Researcher: The surface this binder covers is a patch of helices and adjoining loops, with hydrophobic side chains among acidic and other polar ones. It belongs to a response regulator transcription factor from a Paceibacterota bacterium, and the binder is an 81-residue minibinder.

The target, possibly one domain of the protein: MKKIMIIEDDKELQEMYKINFELAGYKVFQEMDGLEGISTIVDKKPDVILLDINMPNMDGFEFLKVMKNNTSINIPVIVCSDMSDKKTYDKSIEAGAISFLLKVDYSGKELVEKVDRIIKGIDL

The starting binder: SKELLYLFYGNSEKVLDEVANEPGITFDEVFERPFSLAIEQVDEGFSEEEIRKLKEKHHEIFEFLYANNFEQTLEERRAAQ

Modelled complex:
């Protein structure tokens, strides 16, 4: 059973994500910011992280920096963002995100299918 | 609790700024200050066993945040002052 952690402060999105990932057989951990995400990584060791960039407290770029600095952890981070600009994309990839997805491009089911394909590509 | 986690993180950031110029400060010494303060701030009457478990978890979080680049972290904070 794959474990996904979703770091997102929008409660409606979190509920939609939870429903769709659970239907696909994922165990879902939900956190409101990067600091809660780090606490959950320590406790639960998720297999993949879906990360929103614009969050209170520890934002997504700060979270990515912490993940990149911790070389003993190899959990893929997929950014899912409202922001479509090239600067946000470039910063996310440079900070170590394995993929950058626009929220508007994916329904809940489409997002799950995309995440599943991304993870399988890493396992090659 | 989440209150303890946020207090611990805020205290850790502040302590790192304060100790950036302290010679001979160790990683574990820097961890103890923000954790002990956060326990006092929450003031929930934790048992000794509860404190030990919380300390162990928060030490892991502290390591995750700062251990791989501890001296660089201090240098960066020193330079920002």
């Amino acid at each position: 059973m794959k474990k996904i952690m979703i770091i997102e402060d929008d409660k409606e999105l979190q509920e939609m994500y939870k429903i769709n990932f659970e239907l696909a057989g994922y165990k879902v951990f939900q956190e409101m910011d990067g600091l809660e995400g780090i606490s959950t990584i320590v406790d639960k060791k998720p297999d993949v992280i879906l990360l929103d960039i614009n969050m209170p407290n520890m934002d997504g770029f700060e979270f990515l920096k912490v993940m990149k600095n911790n070389t003993s952890i190899n959990i893929p981070v997929i950014v899912c963002s409202d922001m479509s600009d090239k600067k946000t994309y470039d910063k996310s990839i440079e900070a170590g995100a394995i993929s950058f997805l626009l929220k508007v491009d994916y329904s809940g089911k489409e997002l799950v299918e995309k995440v599943d394909r991304i993870i399988k590509g890493i396992d090659l | 609790s989440k209150e303890l986690l946020y207090l611990f993180y805020g205290n850790s950031e502040k302590v790192l700024d304060e100790v950036a110029n302290e010679p001979g400060i160790t990683f574990d010494e820097v961890f103890e200050r923000p954790f002990s303060l956060a326990i006092e701030q929450v003031d929930e009457g934790f048992s000794e066993e509860e404190i030990r478990k919380l300390k162990e978890k928060h030490h892991e979080i502290f390591e995750f945040l700062y251990a791989n680049n501890f001296e660089q972290t201090l240098e960066e904070r020193r330079a920002a002052q």

Modeller: Everything I say about structures and binding comes from computed predictions, not measurements.

Researcher: Binder Lys57, in helix 3, hydrogen-bonds to target Ser39 and forms a salt bridge with target Asp43. Does Lys57His make a better or a worse binder?

Modeller: A better one, by prediction, so this mutant becomes the working design. Histidine gives up the salt bridge but still touches Asp43, and now rests against Ser39 as well as bonding to it. A compact ring may fit here better than a flexible chain.

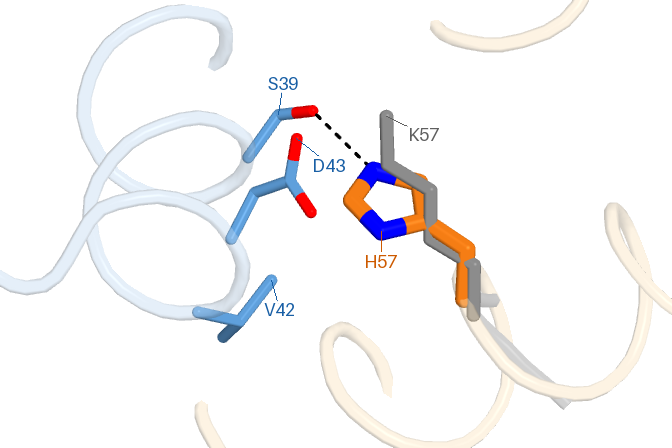
Lys57His, with the old side chain gray, the new one orange, and target Ser39, Val42 and Asp43 blue. In every panel, a dashed line is a polar contact in that particular model; only those that persist from model to model count as bonds in the text.

Researcher: Binder Tyr6, in helix 1, hydrogen-bonds to target Asp33 and Glu36 and touches target Leu35 and Asn57. Before I order Tyr6Ala, does it hurt binding?

Modeller: Yes, predicted binding suffers. Alanine only grazes Leu35, and losing the ring and its hydrogen bonds probably accounts for the drop.

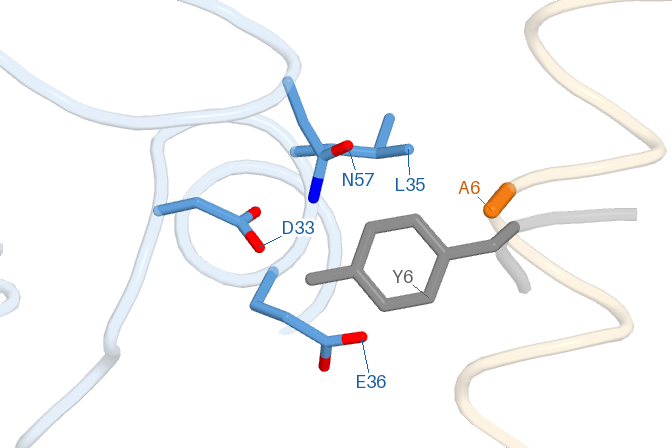
Tyr6Ala beside target Asp33, Leu35, Glu36 and Asn57.

Researcher: Binder Leu5, in the same helix, lies against target Leu35 and Glu36. Weaker or stronger with Leu5Ile?

Modeller: Weaker, in the model. Isoleucine keeps Leu35 but trades Glu36 for target Ser39. Branching next to the backbone may suit this spot less well.

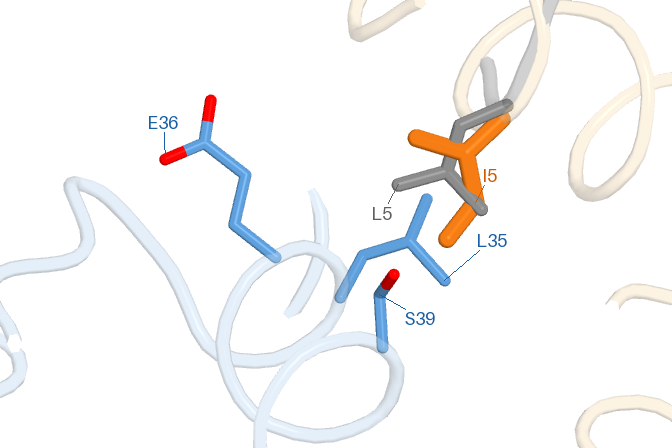
Leu5Ile beside target Leu35, Glu36 and Ser39.

Researcher: At that same leucine, does Leu5Phe help or hurt?

Modeller: It is predicted to hurt badly. The mutant has no reliable placement on the target, so I can only suspect that the ring is too bulky. Leu5 stays.

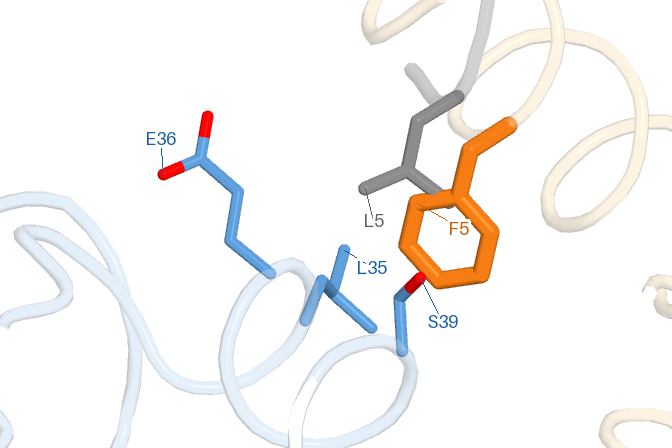
Leu5Phe with target Leu35, Glu36 and Ser39.

Researcher: The binder's Asn69, in a loop, just brushes the target's own Asn69. Should I expect Asn69Leu to leave binding intact, or change it?

Modeller: Expect a change for the worse. Leucine makes no lasting contact with the target, though losing so faint a touch hardly explains the result.

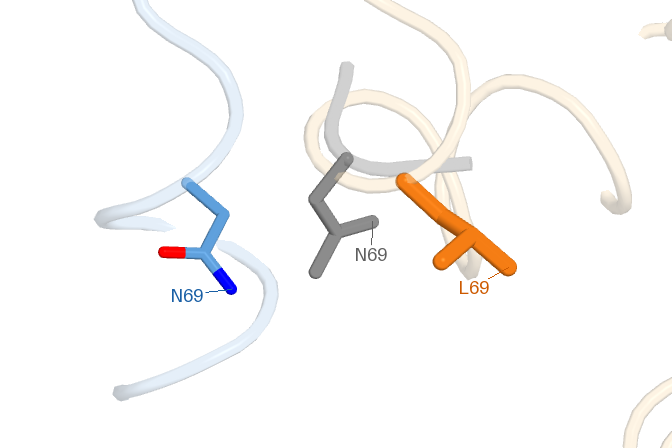
Binder edit Asn69Leu near target Asn69.

Researcher: Binder Leu65, in helix 3, sits against target Val66. Might Leu65Ser bind more poorly?

Modeller: Yes, far poorer binding is expected, and no convincing bound arrangement emerges. Small, polar serine probably cannot supply the hydrophobic packing that leucine does.

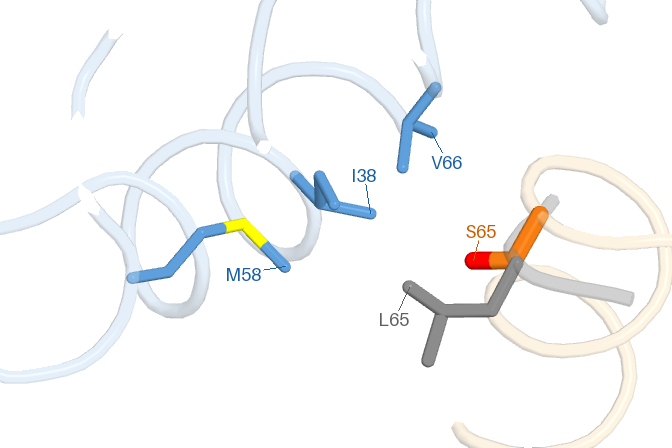
Leu65Ser with target Ile38, Met58 and Val66.

Researcher: Would Leu65Glu, at that same contact with Val66, give a better or a worse binder?

Modeller: A far worse one, as modelled. Glutamate still reaches Val66, but binder Asn68 loses its hydrogen bond to the backbone of target Asn69. Putting a charge against a hydrophobic surface is the likely cost.

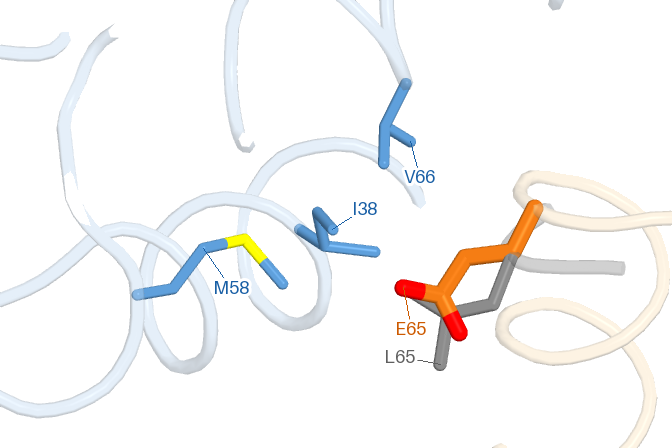
Leu65Glu with target Ile38, Met58 and Val66.

Researcher: Leu65Val keeps the residue facing Val66 hydrophobic. Before it goes on the order sheet, does it hurt?

Modeller: Yes, computed binding suffers, though less than with serine or glutamate. Valine touches target Ile38 and Val66, while binder His57 stops resting against target Ser39. Leucine's length and shape seem to matter too, and the working design keeps it.

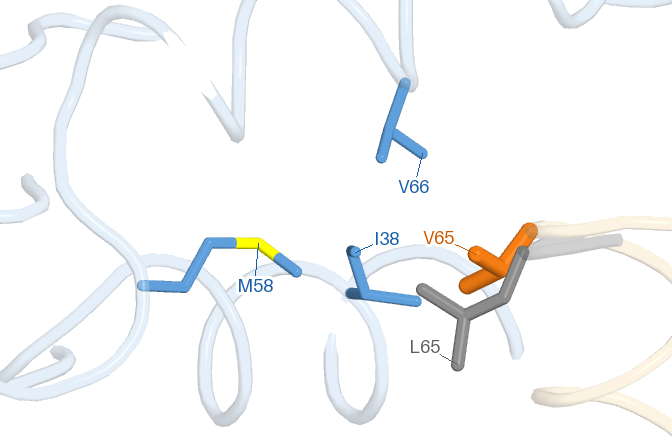
Leu65Val with target Ile38, Met58 and Val66.

Researcher: Binder Asn68, in a loop, leans on target Asn69 and hydrogen-bonds to its backbone. Weaker or stronger with Asn68Ser?

Modeller: Neither, by prediction. Serine loses the packing but keeps the hydrogen bond, which may be the part that matters. The edit is not carried forward.

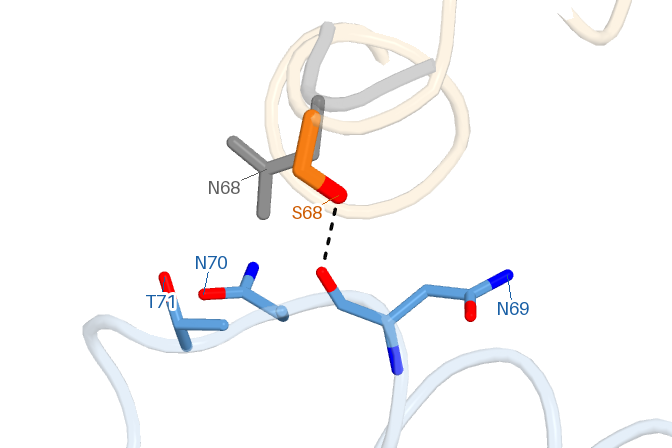
Asn68Ser beside target Asn69, Asn70 and Thr71.

Researcher: Binder His58, in helix 3, has no consistent contact with the target. Does His58Leu help or hurt?

Modeller: It hurts predicted binding. Leucine doesn't engage the target either, but binder His57 loses its packing against target Ser39, so the effect may pass through that neighbour.

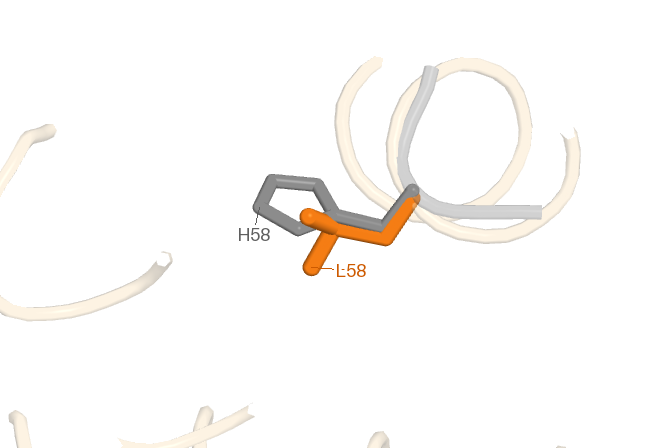
His58Leu, with no target residue close enough to draw.

Researcher: Binder Tyr9, in helix 1, lies across target Leu35 and Met58. Should Tyr9Glu leave binding intact, or change it?

Modeller: The model leaves it about intact. Glutamate keeps Leu35 but loses Met58, and binder Tyr6 comes off target Asn57. Those contacts appear dispensable in this mutant, but Tyr9 stays.

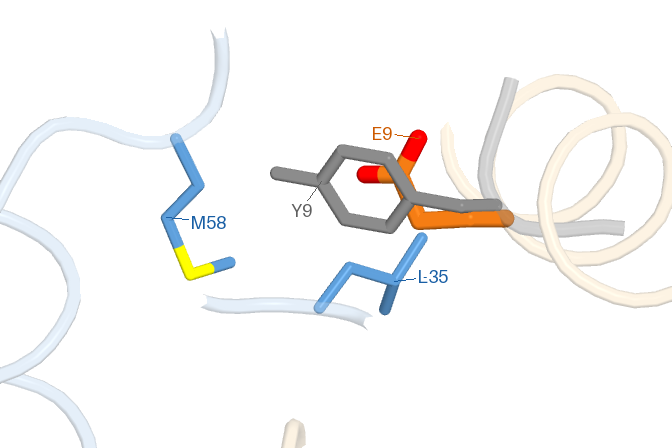
Tyr9Glu beside target Leu35 and Met58.

Researcher: Binder Arg77, in helix 4, makes no sustained target contact. Might Arg77Lys bind more poorly?

Modeller: No, similar binding is expected. Lysine keeps the charge and also stays off the target. Binder Asn68 gains a hydrogen bond to target Asn70 without evident benefit, and the edit is set aside.

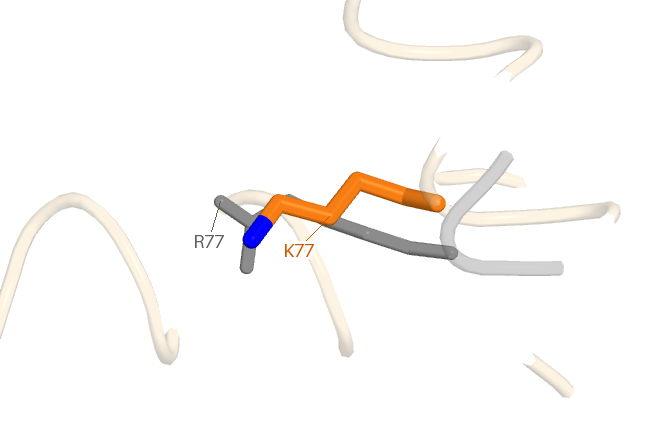
Arg77Lys, with no target residue in range.

Researcher: Back to binder Tyr6, with its hydrogen bonds to target Asp33 and Glu36. Could you assess whether Tyr6His makes a better or a worse binder?

Modeller: A better one, the prediction says, and it joins Lys57His in the working design. Histidine bonds to Asp33 and nestles against target Leu35, Glu36 and Asn57, giving up the hydrogen bond to Glu36. Taken with alanine, this suggests the site suits a ring that can hydrogen-bond, with the smaller ring perhaps fitting more easily.

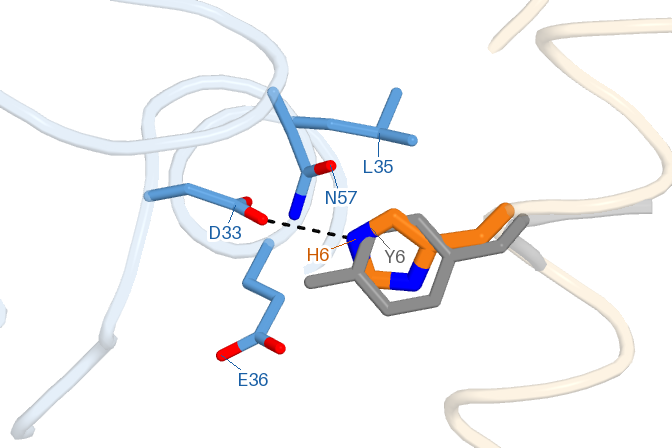
Tyr6His beside target Asp33, Leu35, Glu36 and Asn57.

Researcher: Binder His57 now rests on target Ser39 and hydrogen-bonds to both it and target Asp43. Before I order His57Phe, does it hurt?

Modeller: Yes, predicted binding suffers severely, and the model cannot place the binder with confidence. Phenylalanine's larger ring cannot form those hydrogen bonds, whereas lysine and histidine both bond to Ser39, so polarity probably matters here. His57 stays.

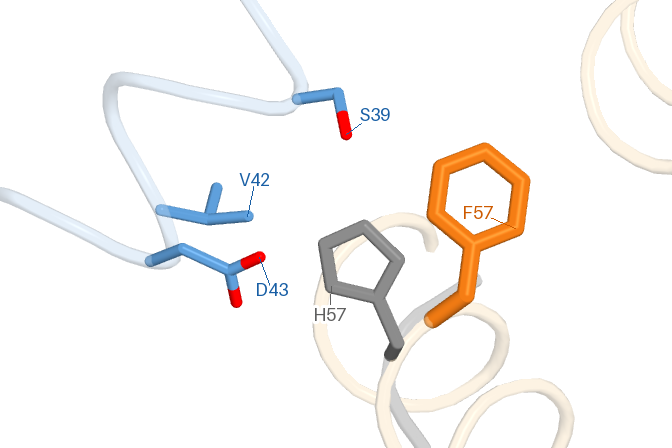
His57Phe laid onto the earlier design's pose, with target Ser39, Val42 and Asp43.

Researcher: Binder Lys53, in helix 3, has no regular partner on the target. Weaker or stronger with Lys53Ala?

Modeller: Neither, as computed. Alanine has no partner either, which probably explains it. The lysine remains.

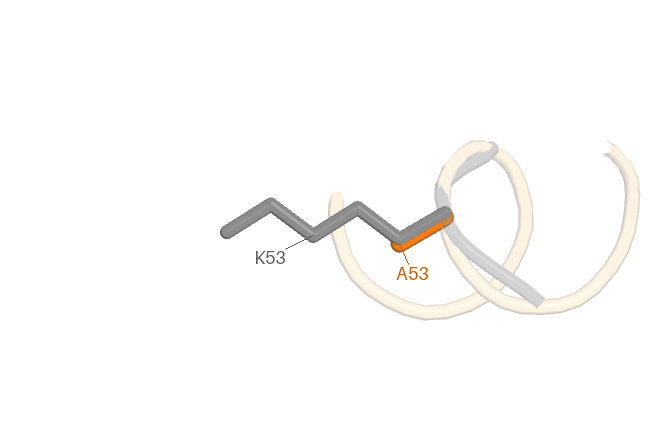
Lys53Ala, with no target residue near enough to show.

Researcher: Binder Phe64, in helix 3, touches target Ile38, Ile41, Val42, Val66, Met67, Asn70 and Ile73, with a backbone hydrogen bond to Asn70. Does Phe64Leu help or hurt?

Modeller: It helps in the prediction and enters the working design. Leucine retains only Ile38, Asn70 and Ile73, along with the backbone bond, while binder His57 gains contact with target Val42. The smaller side chain may let the helix settle more comfortably, even though it touches less of the target.

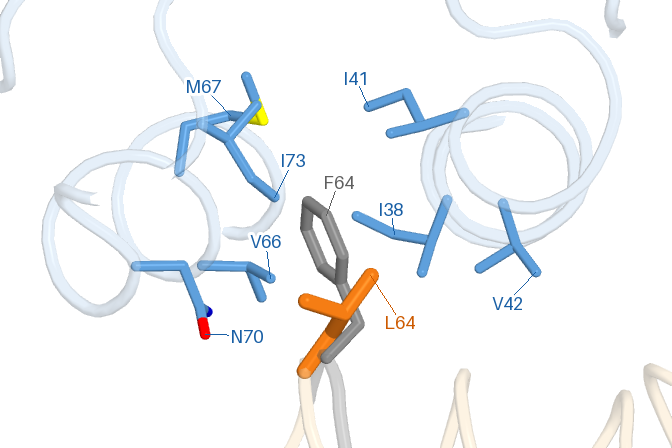
Phe64Leu among target Ile38, Ile41, Val42, Val66, Met67, Asn70 and Ile73.

Researcher: Binder Lys55, also in helix 3, makes no persistent target contact. Should Lys55Arg leave binding intact, or change it?

Modeller: Expect it to stay intact. Arginine likewise stays clear and carries the same charge, so presumably little changes. The edit isn't kept.

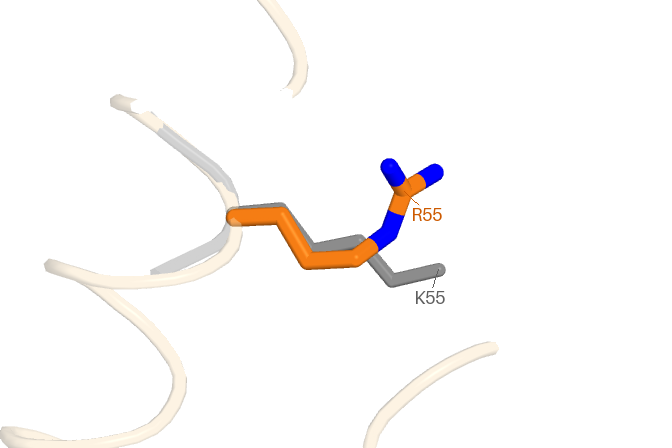
Lys55Arg, with no target residue nearby.

Researcher: Binder Glu75, in helix 4, lacks a stable target contact too. Might Glu75Ala bind more poorly?

Modeller: No, modelled binding is similar. Alanine adds no contact, and the charge seems unimportant to the interface. Glu75 remains.

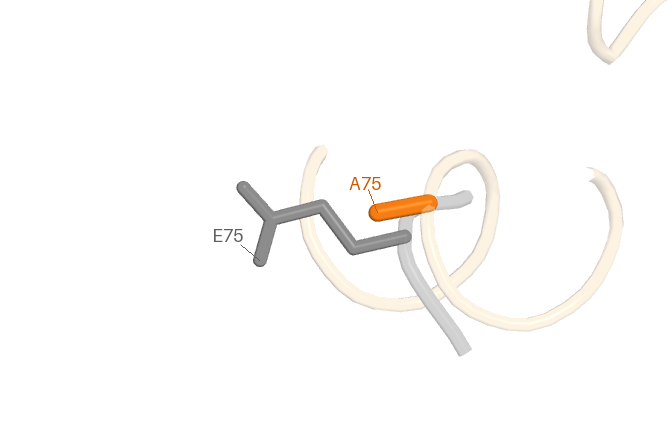
Glu75Ala, with no target residue close enough to draw.

Researcher: Binder Gly45 sits in a loop with no lasting hold on the target. Is the binder better or worse with Gly45Asp?

Modeller: Neither; it is predicted to stay comparable. Aspartate doesn't engage the target, and the loop apparently tolerates it. The working design keeps glycine.

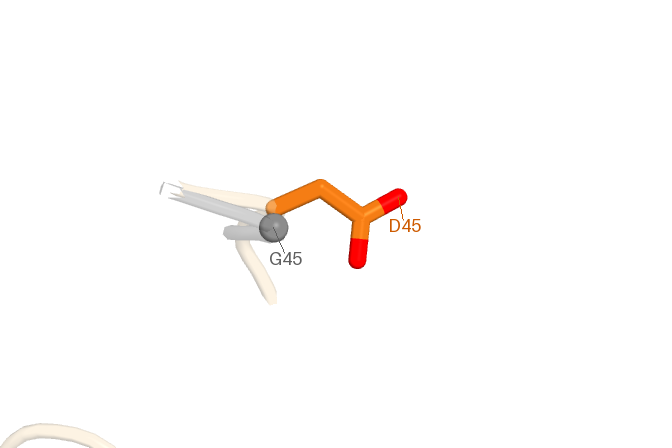
Gly45Asp, with no target residue in range.

Researcher: Which design comes out best overall?

Modeller: Lys57His + Tyr6His + Phe64Leu. It is predicted to bind far better than the start, with a confidently modelled interface.

Its sequence: SKELLHLFYGNSEKVLDEVANEPGITFDEVFERPFSLAIEQVDEGFSEEEIRKLKEHHHEIFELLYANNFEQTLEERRAAQ

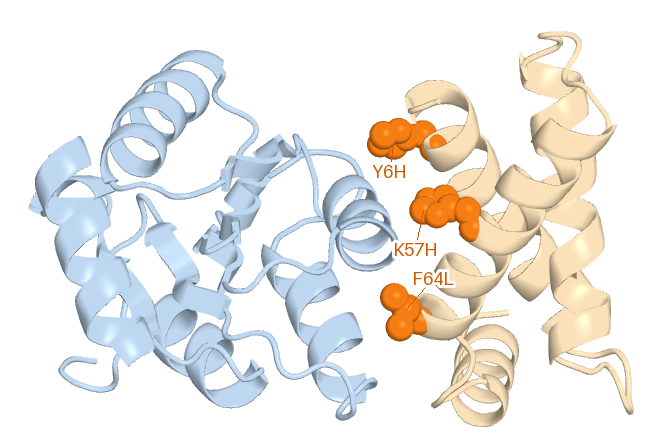
The final complex, with the target pale blue, the binder pale orange, and the side chains from Lys57His + Tyr6His + Phe64Leu as orange spheres.

Researcher: So what does this target want from a binder?

Modeller: The predictions favor compact, hydrogen-bonding rings facing its polar residues: binder His6 at target Asp33, and binder His57 at target Ser39 and Asp43. At the hydrophobic spots they favor leucine, with binder Leu5 on target Leu35 and binder Leu64 against target Ile38 and Ile73. They also favor leucine at binder position 65, although its earlier contact with target Val66 is not evident in the final complex.

Around these, binder Tyr9 covers target Leu35 and Met58, and binder Asn68 bonds to target Asn69 and Asn70; each tolerates the substitution tried. Binder Lys2, Glu60 and Ile61 meet target Glu36, Val42 and Ser39 respectively, but their preferences are untested.

In the binder, the predictions argue against phenylalanine at 5 or 57, alanine at 6, serine or glutamate at 65, and beta-branched replacements for Leu5 or Leu65. Edits away from the interface are mostly neutral, but leucine in place of binder His58 or Asn69 lowers predicted binding, so a residue with little target contact is not necessarily free to change.